Researcher: The target is a four helix bundle protein from the Patescibacteria group, with the sequence: MENLHIYKNSIELVKEIYKLTYEPARLKNDYSLVDQLRRASVSIPANIAEGYFRTKKQFMNHLKISSGSANEVIALLIIVQEVYKIDVSKTKSSYNVLRNQILALSNKLKK

The starting minibinder is: DLKLRFHLLASRVVQAMEDLEADPTPETRRALRRERRRLRRFYRRHFAGRPRSAPATRALEGLDEAAEELEASV

Predicted structure:
Amino acid sequence: MENLHIYKNSIELVKEIYKLTYEPARLKNDYSLVDQLRRASVSIPANIAEGYFRTKKQFMNHLKISSGSANEVIALLIIVQEVYKIDVSKTKSSYNVLRNQILALSNKLKK
Amino acid sequence: DLKLRFHLLASRVVQAMEDLEADPTPETRRALRRERRRLRRFYRRHFAGRPRSAPATRALEGLDEAAEELEASV
């Protein structure tokens, strides 16, 4: 159940984003940035799940959206680090791994 | 956020499916049935018959299909 493993992992990373955006006092009051980051993180598992048992082509399209949302999370995490000096390196690395897993799954579907 | 809560519950279903696949027992079967029922109940309360519920409907239908296939195969 390789694609379900990716789905589970994407949910664990959403939990990390919610924790990251709740606990630091400096970040939690930047409502626009927090909302953008949270919505992008949730978009990843939502698109994986929405496409999971559809046609191969439809699933590939949802995986493309998911990988784009992973790129958005990474970009927003860089902003969090640059503006608020919060160490996001572990979370950013985890999203890079997730994005690569999504892309690998998409490539398998081409066959 | 209802979308997030739906996926948190769906993630519990996925975990229960992995547990059943790894160790098919009456206990792992019951855990999967429990989590599936919990997700279905949440879906009915918050998504069924409402505008823009199609993504959640598709996700639930797909997950239910995978779970049924797994239960039949173990």

Modeller: Every structure and binding effect here is a computed prediction, not a measurement.

Researcher: In the binder's first helix, His7 hydrogen-bonds to target Tyr7 and rests against target Ala46. Predict the consequence of p.His7Tyr for target engagement.

Modeller: Probably weaker engagement, so the starting design remains the current lead. The mutant cannot be placed reliably on the target. The larger ring may fit poorly in these surroundings.

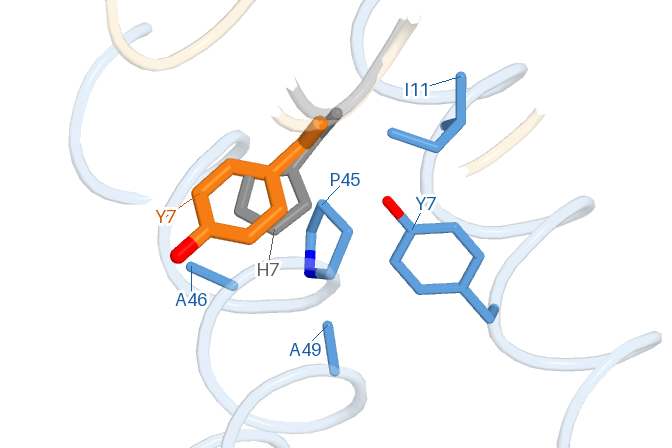
The p.His7Tyr replacement, with the old side chain gray, the new one orange, and target Tyr7, Ile11, Pro45, Ala46 and Ala49 blue. Here and below, any dashes link polar atoms that lie close in one sampled model; the text follows the consensus of the predictions, so the two can differ.

Researcher: Binder Ala10, a turn along, touches target Tyr7. Does p.Ala10Phe strengthen predicted binding?

Modeller: Yes, binding is predicted to strengthen, and this becomes the current lead. Phe10 reaches target Tyr7, Ala49 and Phe53. Filling that aromatic patch probably outweighs the contacts that binder Leu4, Ser11 and Val14 lose with target Val42, Ile11 and Tyr7, respectively.

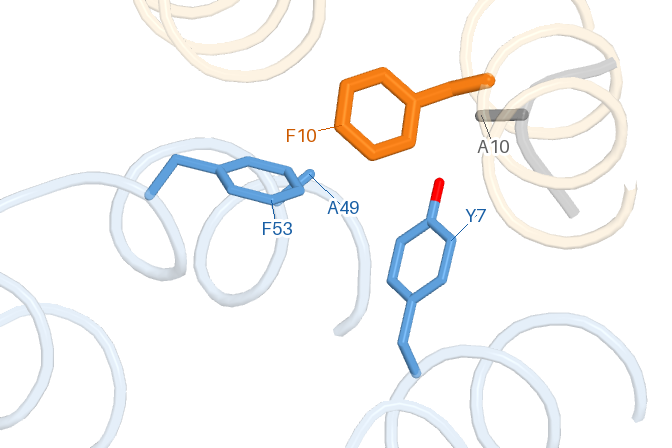
The p.Ala10Phe replacement beside target Tyr7, Ala49 and Phe53.

Researcher: On the same helix, Leu8 grazes target Ile11 and Lys15, Ser11 skims target Tyr7, Lys8 and Ile11, and Glu21 just reaches target Met1. Suppose someone swaps in p.Leu8Trp + p.Ser11Trp + p.Glu21Phe. Is that an upgrade?

Modeller: No, a large predicted downgrade, with no dependable bound arrangement. Three bulky rings may crowd the interface, though none can be blamed individually.

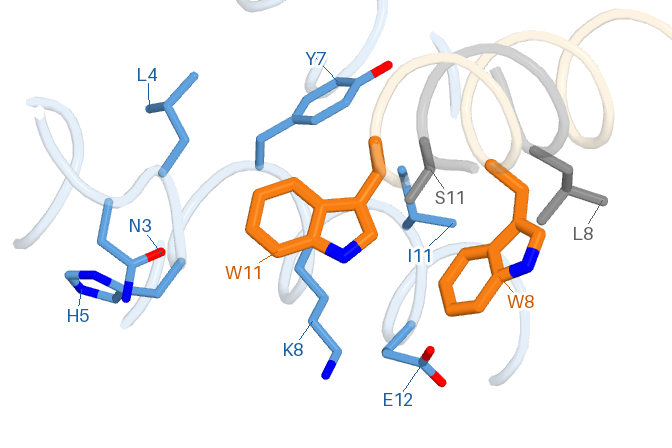
The p.Leu8Trp + p.Ser11Trp replacements near target Leu4, Tyr7, Lys8 and Ile11.

Researcher: In the binder's third helix, Pro55 brushes target Glu50. Binder Arg58 forms a salt bridge with that glutamate and a backbone hydrogen bond with target Arg54, whose like charge lies close. What do you predict for p.Pro55Tyr + p.Arg58Tyr?

Modeller: Probably much weaker engagement. The mutant's placement is uncertain, but tyrosine cannot supply the salt bridge, which may contribute.

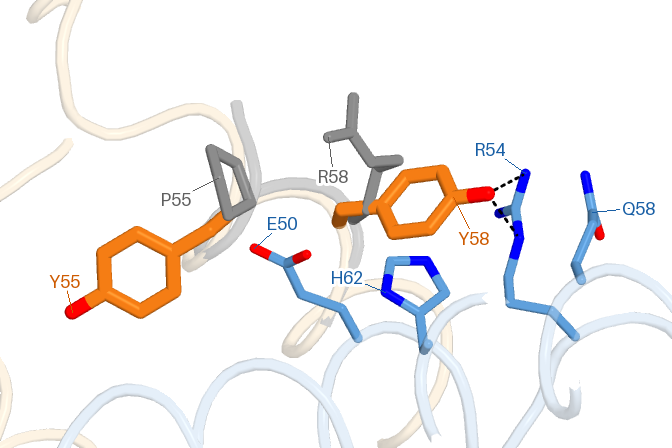
The p.Pro55Tyr + p.Arg58Tyr replacements with target Glu50, Arg54, Gln58 and His62.

Researcher: Early in the binder's first helix, Lys3 contacts target Val42, and Leu4 lies against target Val14 and Tyr18. Does p.Lys3Arg + p.Leu4Ile strengthen modelled binding?

Modeller: Yes, modelled binding is far stronger, and both replacements enter the current lead. Arg3 keeps target Val42 and hydrogen-bonds to target Tyr18, while Ile4 keeps the leucine's partners. Binder His7 gains packing against target Tyr7, Ile11 and Pro45, although binder Glu18 loses its salt bridge to target Lys8. The helix may sit more snugly, but this pair alone cannot show which replacement matters.

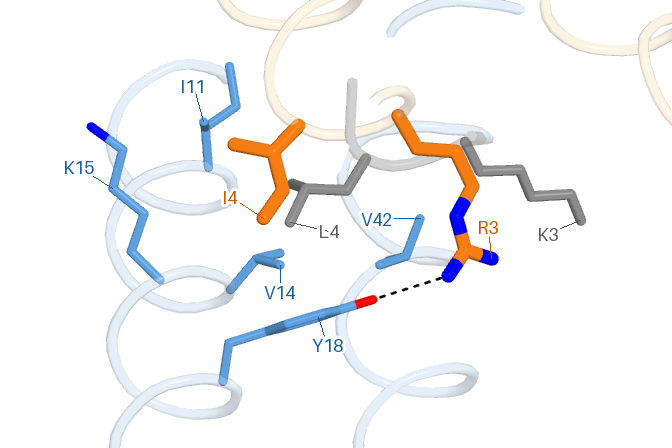
The p.Lys3Arg + p.Leu4Ile replacements near target Val14, Tyr18 and Val42.

Researcher: Binder Arg58 still pairs with target Glu50, and Leu63, also in the third helix, leans on target Phe53. Would swapping in p.Arg58Asp + p.Leu63Phe be an upgrade?

Modeller: No, a steep predicted downgrade, and no trustworthy complex emerges. Aspartate may repel target Glu50, and the added ring could crowd target Phe53.

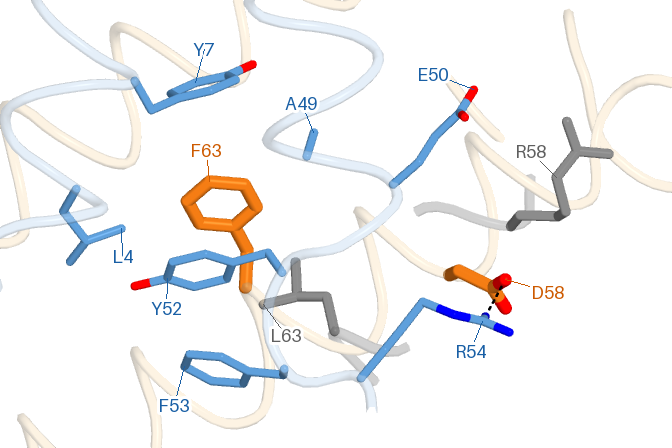
The p.Arg58Asp + p.Leu63Phe replacements with target Glu50, Phe53 and Arg54.

Researcher: Binder Phe10 now nestles among target Tyr7, Ala49, Tyr52 and Phe53. In the third helix, Arg58 has its salt bridge and Ala66 touches target Phe53. Predict the consequence of p.Phe10Trp + p.Arg58Asn + p.Ala66Ser.

Modeller: Probably far weaker engagement. Trp10 gains target Leu4 but loses Tyr52, Asn58 hydrogen-bonds to target Glu50 without pairing charges, and Ser66 still meets target Phe53. Binder His7, Leu8 and Gln15 lose target Pro45, Lys15 and Leu4, respectively. A shifted first helix and the missing salt bridge could both contribute.

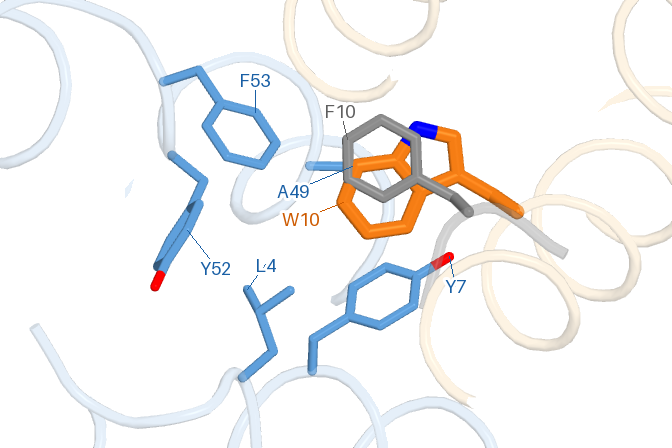
The p.Phe10Trp replacement among target Leu4, Tyr7, Ala49, Tyr52 and Phe53.

Researcher: Binder His7 has side-chain and backbone hydrogen bonds with target Tyr7 and also touches target Ile11, Pro45 and Ala46. Binder Leu8 contacts target Ile11 and Lys15. Does p.His7Tyr + p.Leu8Ile strengthen predicted binding?

Modeller: No, predicted binding stays about the same, and the current lead stands. Binder Tyr7 keeps the backbone bond and lies over target Ala46 and Ala49. Ile8 retains only target Ile11, and binder Ile4 loses target Tyr18. Gains and losses may cancel.

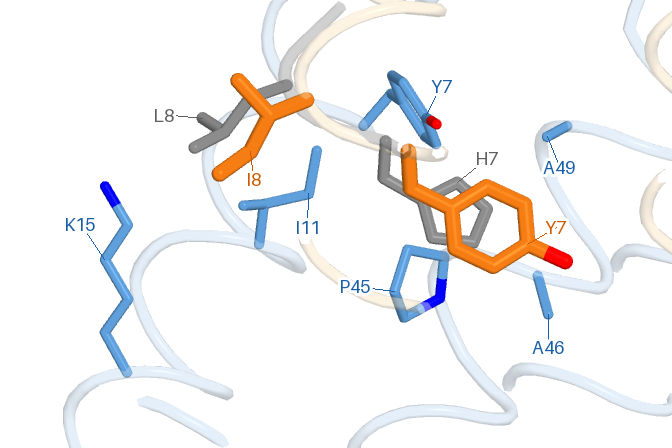
The p.His7Tyr + p.Leu8Ile replacements near target Tyr7, Ile11, Lys15, Ala46 and Ala49.

Researcher: Suppose someone swaps in p.Phe10Tyr, adding a hydroxyl to the binder ring that meets target Tyr7, Ala49, Tyr52 and Phe53. Is that an upgrade?

Modeller: No, a large computed downgrade. Tyr10 loses target Tyr52 and Phe53, binder Ile4 loses target Tyr18, and binder His7 loses target Ile11 and Pro45. Binder Glu18 regains its salt bridge and Met17 reaches target Met1, apparently without compensating. The patch probably has little room for a polar ring tip.

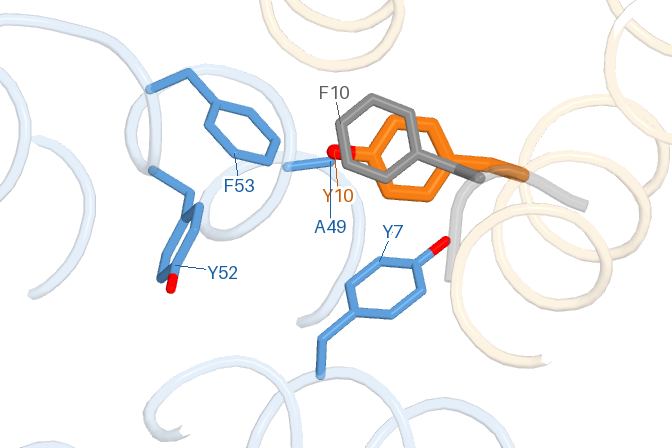
The p.Phe10Tyr replacement with target Tyr7, Ala49, Tyr52 and Phe53.

Researcher: Along the binder's first helix, Arg3 hydrogen-bonds to target Tyr18, Leu8 contacts target Ile11 and Lys15, and Gln15 touches target Leu4 while hydrogen-bonding to target Lys8. What is your prediction for p.Arg3Tyr + p.Leu8Met + p.Gln15Ile?

Modeller: Probably much weaker engagement. Tyr3 rests on target Val42 and Ile15 on target Leu4, but both hydrogen bonds vanish, and Met8 only grazes the leucine's partners. The cost may come from several of these losses together.

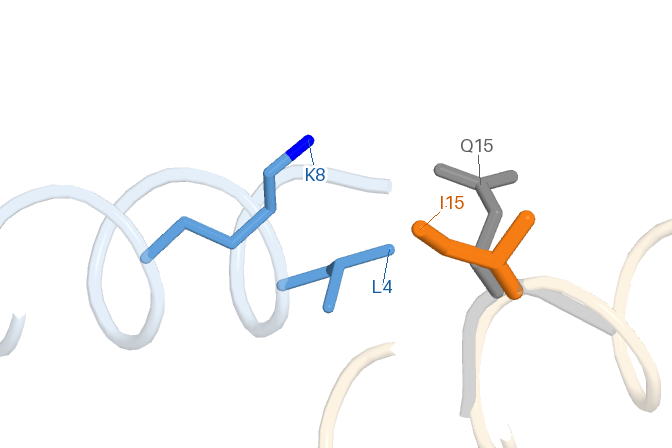
The p.Gln15Ile replacement beside target Leu4 and Lys8.

Researcher: Binder His7 still bonds to target Tyr7 and touches target Ile11, Pro45 and Ala46. Does p.His7Tyr alone strengthen the current lead's modelled binding?

Modeller: No, modelled binding gets far weaker. The tyrosine contacts target Tyr7, Ala46 and Ala49 and keeps the backbone bond, but gives up the side-chain bond and target Ile11 and Pro45. Since it is tolerated alongside p.Leu8Ile, the neighbouring isoleucine seems to offset its cost.

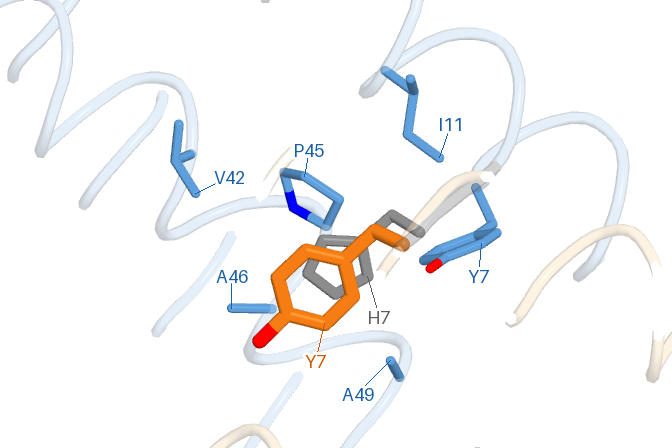
The p.His7Tyr replacement among target Tyr7, Ile11, Pro45, Ala46 and Ala49.

Researcher: Binder Leu8 lies against target Ile11 and Lys15, and Val14, further along that helix, against target Leu4, Tyr52 and Phe53. Would p.Leu8Arg + p.Val14Glu be an upgrade?

Modeller: No, a severe predicted downgrade, with the binder's position unresolved. Arginine may be repelled by target Lys15, and glutamate would bring a charge into a hydrophobic patch. Either could be responsible.

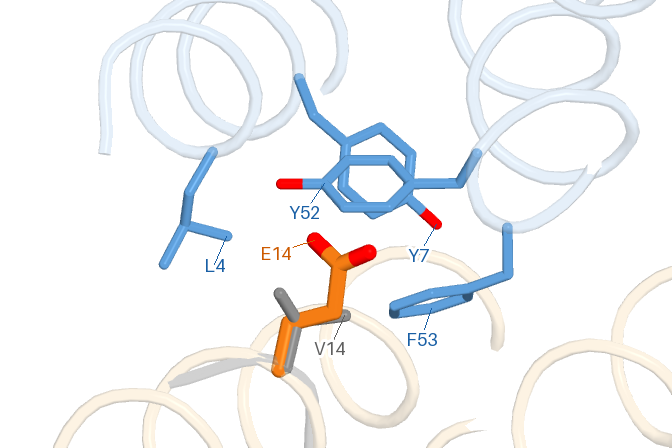
The p.Val14Glu replacement, overlaid on the earlier design's pose, with target Leu4, Tyr7, Tyr52 and Phe53.

Researcher: Asp1, in the binder's opening loop, brushes target Tyr18. First-helix Glu18 touches target Met1 and Leu4 and hydrogen-bonds to that methionine's backbone. Predict the consequence of p.Asp1Ala + p.Glu18Leu.

Modeller: Probably far weaker engagement, without a reliable bound structure. Leucine's side chain cannot make the glutamate's hydrogen bond, which may matter, but removing the aspartate could too.

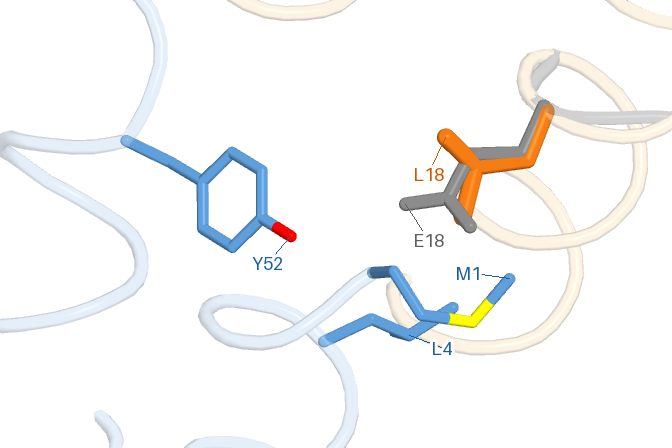
The p.Glu18Leu replacement, overlaid on the earlier design's pose, with target Met1, Leu4 and Tyr52.

Researcher: Binder Arg3 contacts target Val42 and bonds to target Tyr18. Does p.Arg3Lys, restoring the starting residue, strengthen predicted binding?

Modeller: No, binding is expected to stay about the same, so Arg3 remains. Lys3 keeps target Val42 without the hydrogen bond. That suggests the bond is dispensable and p.Leu4Ile supplies most of the earlier pair's gain, perhaps through its branched shape.

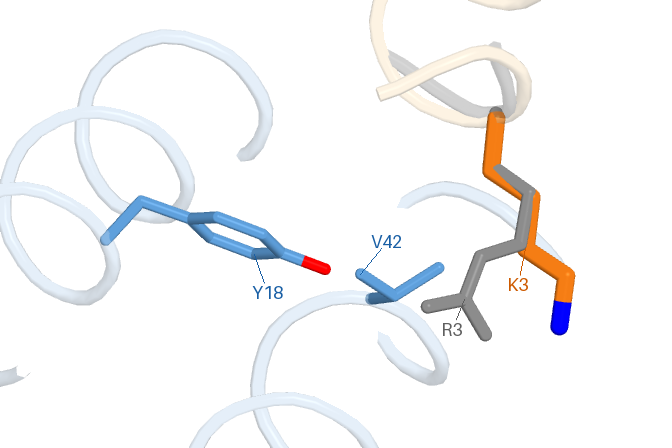
The p.Arg3Lys replacement beside target Tyr18 and Val42.

Researcher: Binder His7 contacts target Tyr7, Ile11, Pro45 and Ala46, binder Leu8 meets target Ile11 and Lys15, and binder Ser11 touches target Tyr7. Suppose someone swaps in p.His7Tyr + p.Leu8Ile + p.Ser11Ala. Is that an upgrade?

Modeller: Yes, a predicted upgrade, and all three join the current lead. The new tyrosine keeps the backbone bond and covers target Tyr7, Ala46 and Ala49. Ile8 contacts target Ile11, and Ala11 target Tyr7. Because the first two replacements together change little, p.Ser11Ala makes the difference in this setting. Its partner is unchanged, so the reason may be that alanine favors a helix and is easier to bury than serine.

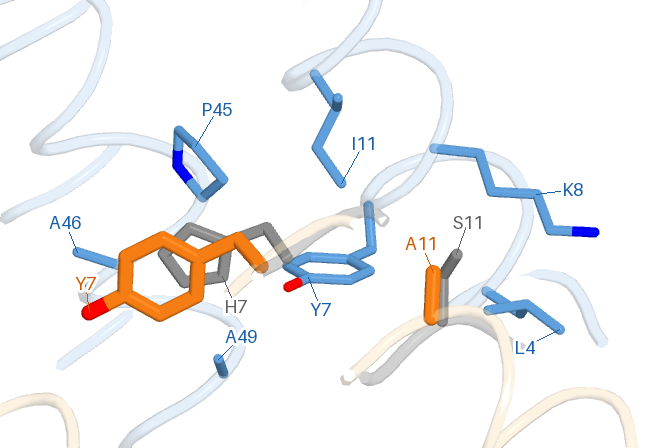
The p.His7Tyr + p.Ser11Ala replacements near target Tyr7, Ile11, Ala46 and Ala49.

Researcher: Gly62, in the binder's third helix, lies just within reach of target Phe53 and Arg54. What does p.Gly62Leu do to predicted engagement?

Modeller: It probably weakens it greatly. Leu62 rests against target Arg54, so the contacts do not explain the drop. Space for a large side chain may be limited there.

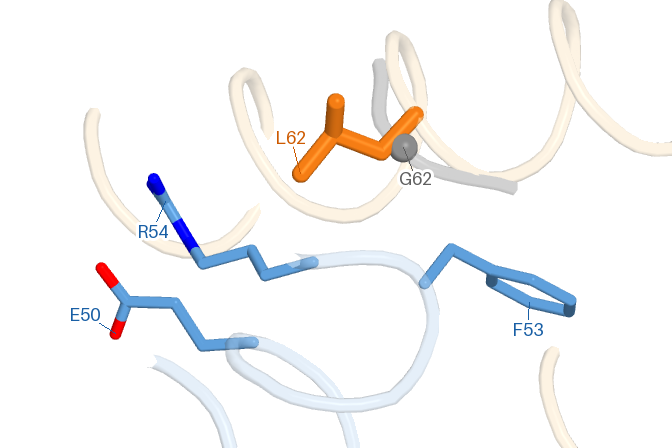
The p.Gly62Leu replacement with target Glu50, Phe53 and Arg54.

Researcher: Binder Phe10 and Val14 share target Tyr52 and Phe53, while third-helix Glu69 has no lasting target contact. Does p.Phe10Tyr + p.Val14Glu + p.Glu69Ala strengthen computed binding?

Modeller: No, computed binding gets much weaker, and the bound arrangement is uncertain. Polar groups entering the hydrophobic patch are a likely cause, in keeping with earlier mutants, though the three effects are not separated.

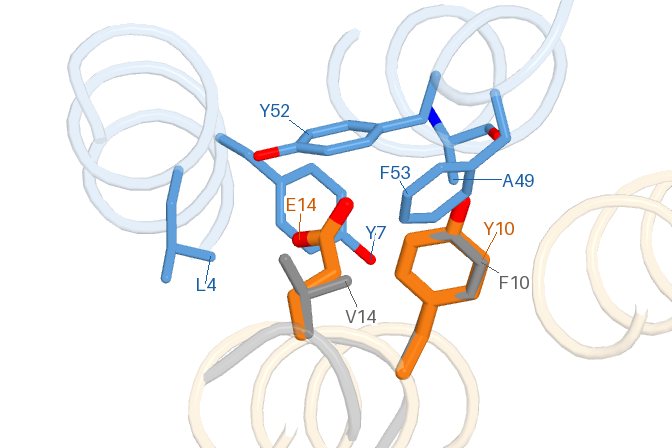
The p.Phe10Tyr + p.Val14Glu replacements, overlaid on the earlier design's pose, with target Leu4, Tyr7, Ala49, Tyr52 and Phe53.

Researcher: Glu61, also in the binder's third helix, has no consistent partner on the target. Would swapping in p.Glu61Gln be an upgrade?

Modeller: No, more of a wash in the predictions, and it is not kept. Gln61 finds no partner either, so this charge probably matters little to the interface.

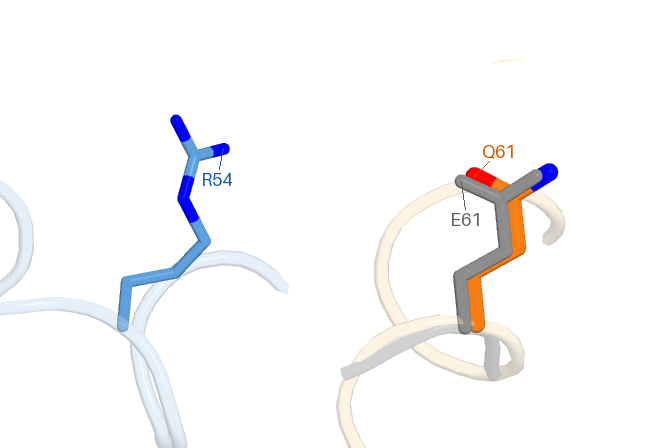
The p.Glu61Gln replacement with target Arg54.

Researcher: Which design comes out best overall?

Modeller: The one carrying p.Lys3Arg + p.Leu4Ile + p.His7Tyr + p.Leu8Ile + p.Ala10Phe + p.Ser11Ala. It has a confidently modelled interface and is predicted to bind far better than the start. Its sequence is: DLRIRFYILFARVVQAMEDLEADPTPETRRALRRERRRLRRFYRRHFAGRPRSAPATRALEGLDEAAEELEASV

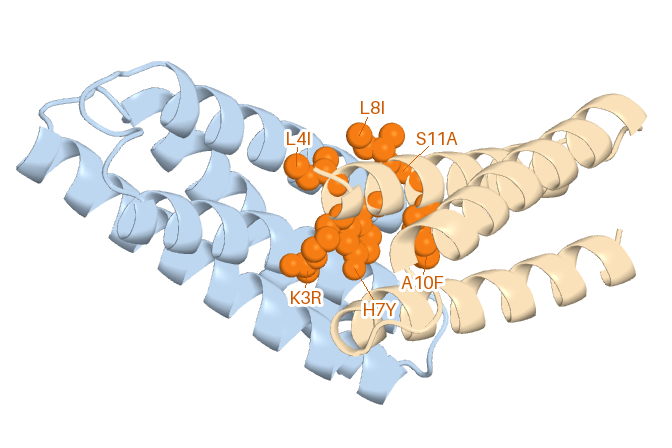
The whole final complex, with the target pale blue, the binder pale orange, and side chains that differ from the start as orange spheres.

Researcher: What does this target want from a binder?

Modeller: The predictions favor a closely fitted, mostly hydrophobic face on the binder's first helix. That means Ile4 against target Val14 and Tyr18, phenylalanine at position 10 among target Tyr7, Ala49, Tyr52 and Phe53, and a compact nonpolar residue at 14 against target Leu4, Tyr52 and Phe53. Tyrosine at binder position 7 is favored only in company with Ile8 and a small Ala11, while position 3 accepts arginine or lysine.

Around that face, they favor keeping binder Gln15 bonded to target Lys8, binder Glu18 to the backbone of target Met1, and a positive Arg58 paired with target Glu50, although that evidence comes from combined replacements. Binder Met17, Leu63 and Ala66 add nonpolar cover for target Phe53. The predictions disfavor a ring hydroxyl at binder position 10 and leucine in place of Gly62, and, less certainly, a charge at 14 or bulky rings at 8 and 11.